Target, immunity protein 49 of a polymorphic toxin system from Mycobacteriales (possibly a single domain): MASNKGNNRKRRADKQKARDQRRASSRTEFVLNPTLEKAFIDWLPESEFADEMTPEQAVGGIGPVLGMIAHGNPRFSATAWTMADLDVFAAFLDDVEANGSEVDLQVSDGLQLAAMAWLHFLDKTDRWTGTDANWDYCTGMLGFDRLDVPPIRTPSMIELDLVEPEVESEALGALPLMARLTTVLEWVGAGVDVTESGALSVDDTVELAAELGFDIGDRPDSMYDLSGVAIPWTVLTSVGLVAVEGQRAAATDRATLWSDGDLQVRRETLTETIGAELMDYLSTDISRDGGFIVLQLLLAGMTDEPLSPVDPVDDEYDDQQTVFAKTFASVLARRFVDDGYFVLVDGLLEVPAPLRPAILAGIPDLSDDDEFADLDDV

Starting design, a 68-residue minibinder: MKRRYLSSKKFVKLFKDILFFLEDADDDDDEWSEDEIEYIYDVLRDDFGMTDEQAERLLDRLIKFRRR

The site was a hydrophobic patch (I286, V323, F324, F328, V331) bordered by acidic residues, including D215, D280 and the D311–D319 loop. The binder laid its first helix on the patch, its N-terminal loop beside target F214 and S227, and its third helix against the acidic loop. All structures and binding effects here were computed, and none was measured. Each mutant was compared with the template, the best design up to that point.

## Mutant 1: F11R/L19A

F11R/L19A in the binder left predicted binding about as it was. F11 had rested on target T327, F328 and V331; the arginine kept F328 and formed a salt bridge with D280. A19 lost the leucine's contact with target Q320, and binder S8 gave up its hydrogen bonds to D280. Gains and losses may have cancelled, and the template stayed.

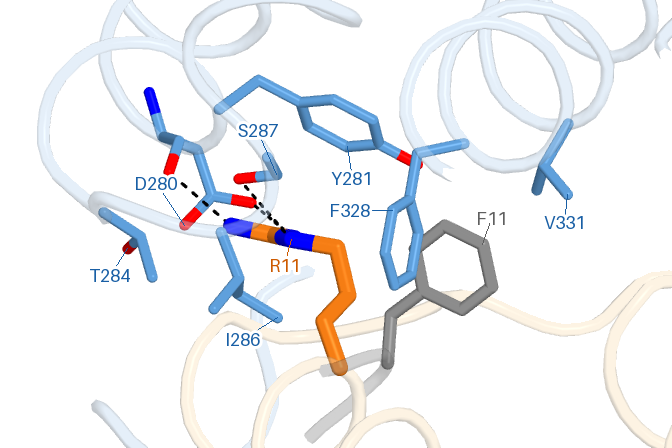
F11R near target D280, S287 and F328, with the old side chain gray, the new one orange and target residues blue. The close-ups each come from a single predicted structure, whose polar contacts are dashed; the text goes by what most predictions agree on, which may be fewer bonds.

## Mutant 2: K2Q/F48L

Incorporating K2Q/F48L reduced predicted affinity. Q2 only grazed target D215, where the lysine had sat, and L48 reached V331 but no longer T327. Either the lost charge near an aspartate or the smaller hydrophobic side chain could have been responsible. Neither was kept.

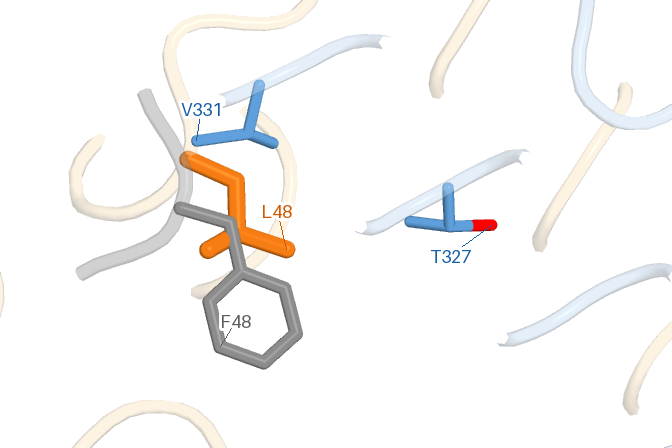
F48L with target T327 and V331.

## Mutant 3: R4N/S8A

The R4N/S8A mutant was predicted to bind more avidly, and it became the template. N4 gave up the salt bridge to target D215, while A8 lost the serine's side-chain hydrogen bonds but kept its backbone bond to D280. As the binder resettled, its V12 reached target F324. Alanine's preference for helices may have helped, although the two mutations were never separated.

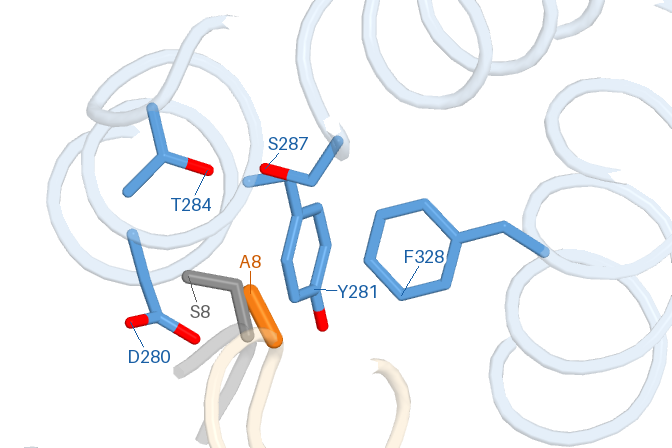
S8A with target D280, Y281 and T284.

## Mutant 4: L19K

With L19K, binding was expected to be poorer. The leucine had touched target Q320, whereas the lysine lay against F324, and binder F11 and V12 both lost that ring. A charge was probably unwelcome beside the aromatic patch, and L19 stayed.

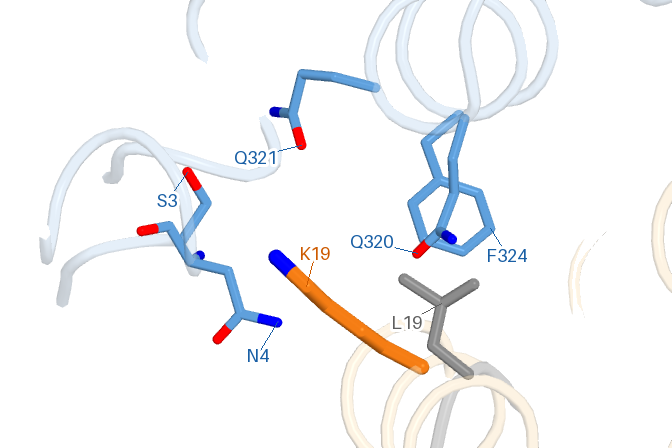
L19K near target Q320 and F324, with the old binder superimposed on the new pose.

## Mutant 5: V12S

V12S strengthened predicted binding and was carried forward. The valine had leaned on target I286 and F324, while the serine only brushed the patch. The binder moved, however, and the backbone of its Y5 formed hydrogen bonds with target S227 and G228. The smaller residue probably allowed a position in which the N-terminal loop could pair with the target.

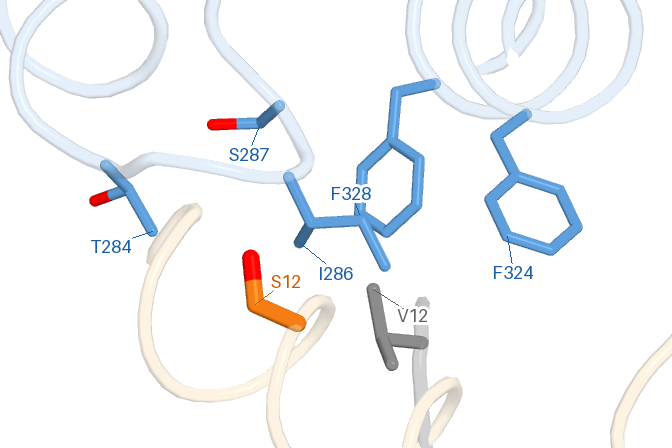
V12S with target I286, S287, F324 and F328.

## Mutant 6: L19T/E56K

Incorporating L19T/E56K sharply reduced predicted affinity, so the template stood. Binder L19, which now sat on target F324, gave way to a threonine hydrogen-bonded to Q320, and Y5 lost its backbone bonds to S227 and G228. Position 56 made no lasting contact with either side chain, so the contacts left its role unexplained.

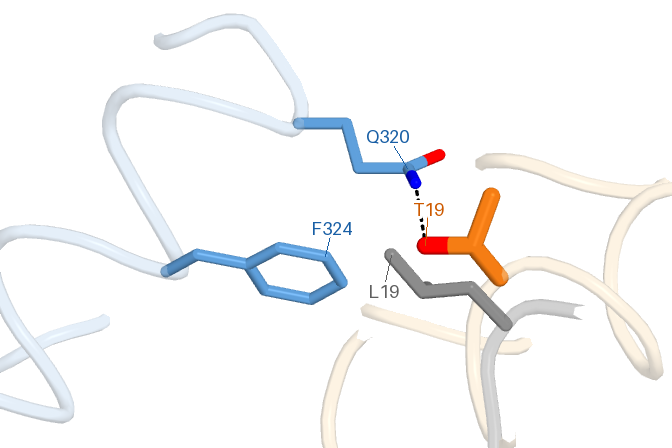
L19T with target Q320 and F324.

## Mutant 7: R61Q/L62F

The R61Q/L62F mutant was predicted to bind far less avidly and was dropped. R61 had hydrogen-bonded to the backbone of target D315, E316 and D318; the shorter, neutral glutamine merely touched V313. F62 met target F324, as the leucine had. Losing the arginine's hold on the acidic loop seemed the likelier cause, though the extra bulk at 62 could have contributed.

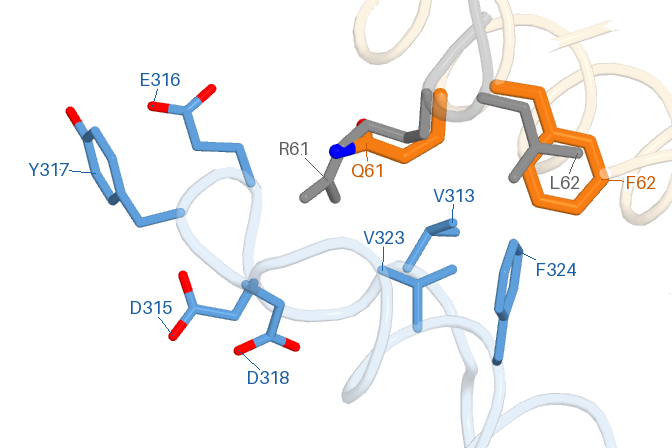
R61Q/L62F with target V313, D315, E316, D318 and F324.

## Mutant 8: F15M

With F15M, binding was expected to be comparable, and the template was unchanged. Methionine kept the phenylalanine's contacts with target I286 and F324 but lost F328. A flexible hydrophobic chain apparently served about as well as a ring.

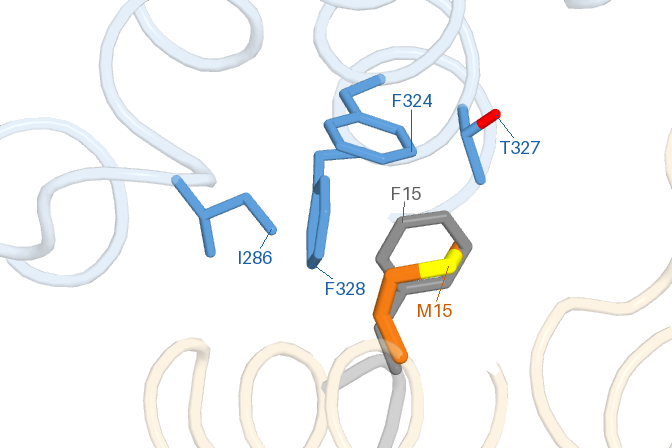
F15M near target I286, F324 and F328, with the old binder superimposed on the new pose.

## Mutant 9: L19T

L19T on its own weakened predicted binding and was not kept. The threonine left target F324 and scarcely reached Q320, while binder Y5 and L6 lost backbone bonds to the target's S227–G228 segment. A short polar residue seemed a poor replacement for leucine on the ring. The drop was smaller than with L19T/E56K, suggesting that E56K had added a cost of its own.

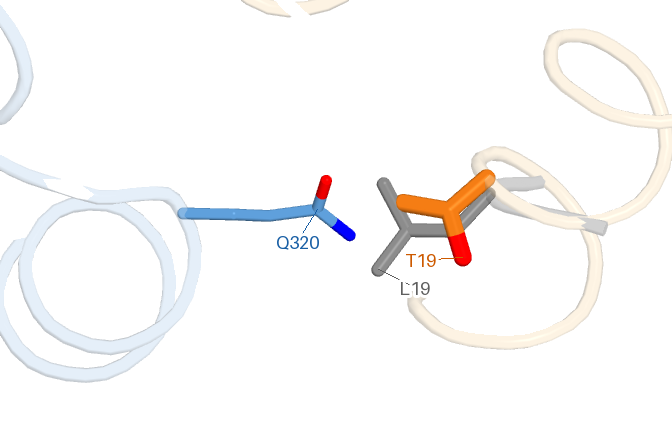
L19T near target Q320, with the old binder superimposed on the new pose.

## Mutant 10: R57F

Incorporating R57F greatly reduced predicted affinity, and the arginine stayed. R57 had made a salt bridge with target D311 and a hydrogen bond to the backbone of V313, neither of which a phenyl ring can supply. The mutant could not be placed reliably, so its new contacts remained uncertain.

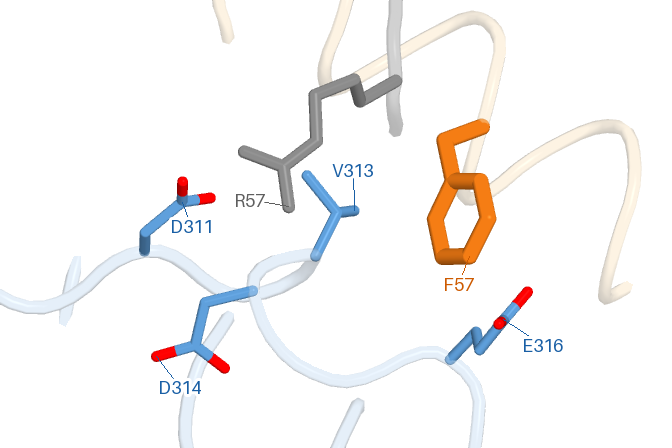
R57F with target D311, V313, D314 and E316.

## Mutant 11: M1S/R3N

The M1S/R3N mutant was predicted to bind less avidly and was set aside. Position 1 had no stable contact before or after, and N3 lost only the arginine's glancing contact with target D215. Yet the binder shifted, and its Y5 lost the backbone bonds to target S227 and G228. The mutated residues' own contacts did little to explain this.

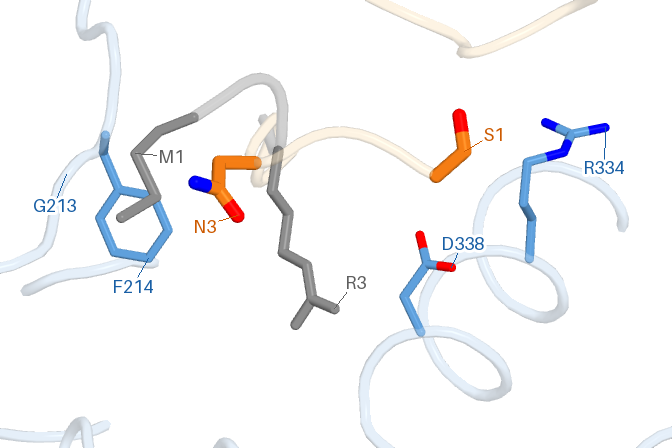
M1S/R3N near target G213, F214 and R334, with the old binder superimposed on the new pose.

## Mutant 12: L6P

With L6P, binding was expected to be much poorer, and L6 was retained. Its backbone had hydrogen-bonded to target S227 and R335, which the proline hardly touched. Proline lacks an amide hydrogen and restricts the chain, so it probably spoiled the loop's fit. Binder R3 also ended up near the like-charged target R334.

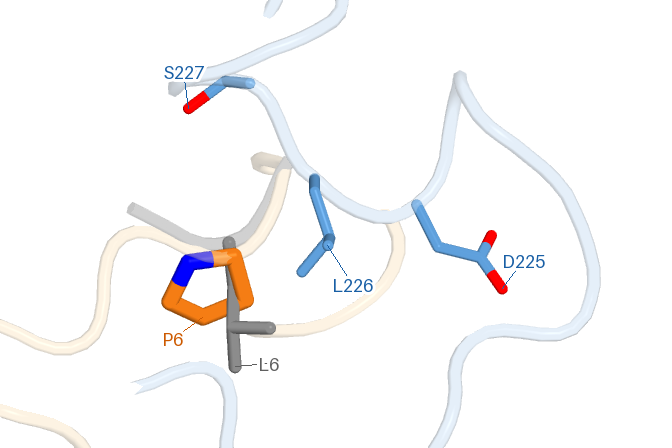
L6P with target D225, L226 and S227.

## Mutant 13: K16F

K16F left predicted binding essentially unchanged and was not adopted. Lysine and phenylalanine both lay against target I286, and the ring found no further partner. The lysine's aliphatic stem may already have supplied what this position could use.

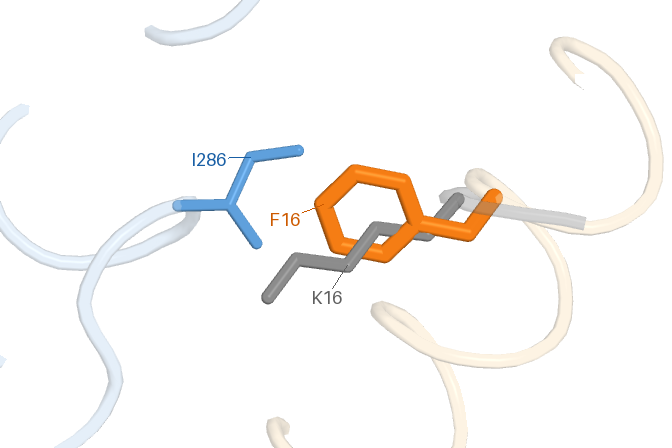
K16F with target I286.

## Mutant 14: Y5F/A8Y

Incorporating Y5F/A8Y cut predicted affinity steeply, and neither was kept. F5 lost the tyrosine's hydrogen bond to target D339, and the backbone bonds from binder residues 5–7 disappeared. Y8 left target D280 and Y281 for I286, S287, F324 and F328. Its bulk may have levered the loop out of register, but the missing hydroxyl at 5 could also have mattered.

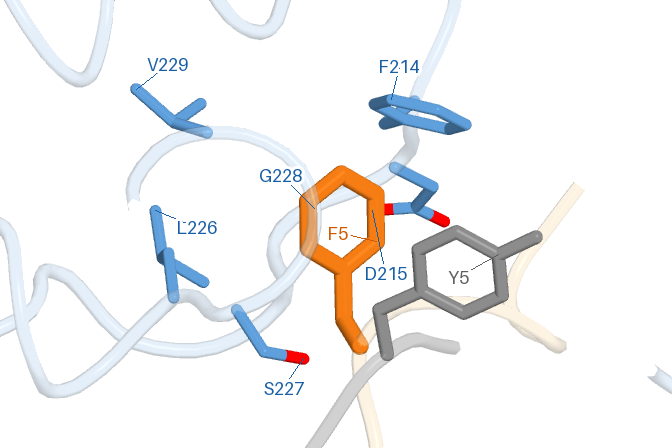
Y5F near target F214, L226, S227 and G228, with the old binder superimposed on the new pose.

## Mutant 15: K10A/F15M

The K10A/F15M mutant was predicted to bind more avidly, and it became the template. A10 still touched target D225, and M15 again covered I286 and F324 without F328. Binder S7 gained a hydrogen bond to the backbone of target Y224, and binder K13 a salt bridge with D221. Since F15M alone had been neutral on the same template, K10A probably made the difference, at least alongside M15, perhaps by making room beside D225.

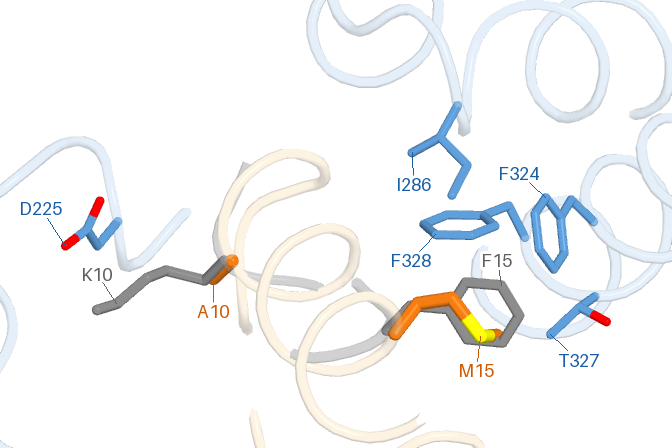
K10A/F15M near target D225, I286 and F324, with the old binder superimposed on the new pose.

## What the target favored

The best design overall carried R4N/S8A/K10A/V12S/F15M: MKRNYLSAKAFSKLMKDILFFLEDADDDDDEWSEDEIEYIYDVLRDDFGMTDEQAERLLDRLIKFRRR

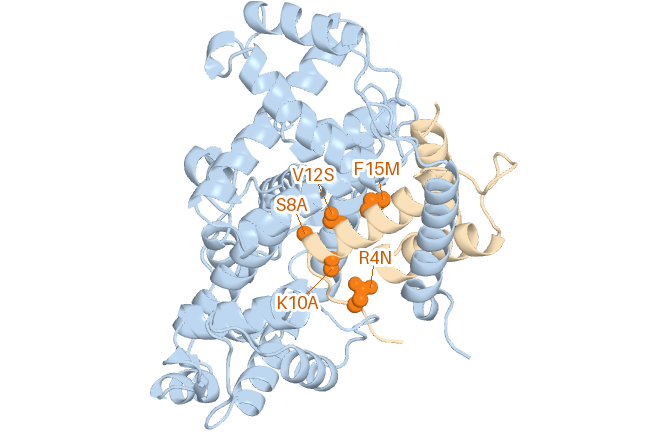
The final complex, with the target pale blue, the binder pale orange and side chains that differ from the start as orange spheres.

This design was predicted to bind far better than the start, with a confidently modelled interface. It also engaged the target's N-terminal helix: binder F20, F21 and Y39 lay along it, and binder D17, D24, E36, D46 and D47 paired with its arginines and lysines. None of those positions was mutated, so their importance went untested.

The predictions favored backbone pairing between binder residues 5–7 and the target's Y224–G228 stretch, with tyrosine at 5 and small side chains at 8, 10 and 12. On the patch around target F324, F328 and V331, they favored phenylalanine or methionine at binder position 15, leucine at 19 and, less certainly, phenylalanine at 48. F11 also sat there, although F11R/L19A had been tolerated in the starting design. The target's acidic loop appeared to want binder arginines at 57 and probably 61, which combined positive charge with hydrogen bonds to its backbone.

The changes to avoid, by these predictions, were proline at binder position 6, lysine or threonine at 19 and phenylalanine at 57. Bulk at 8, glutamine at 61, lysine at 56 and the substitutions at 1–3 were also suspect, though each was seen only alongside another mutation.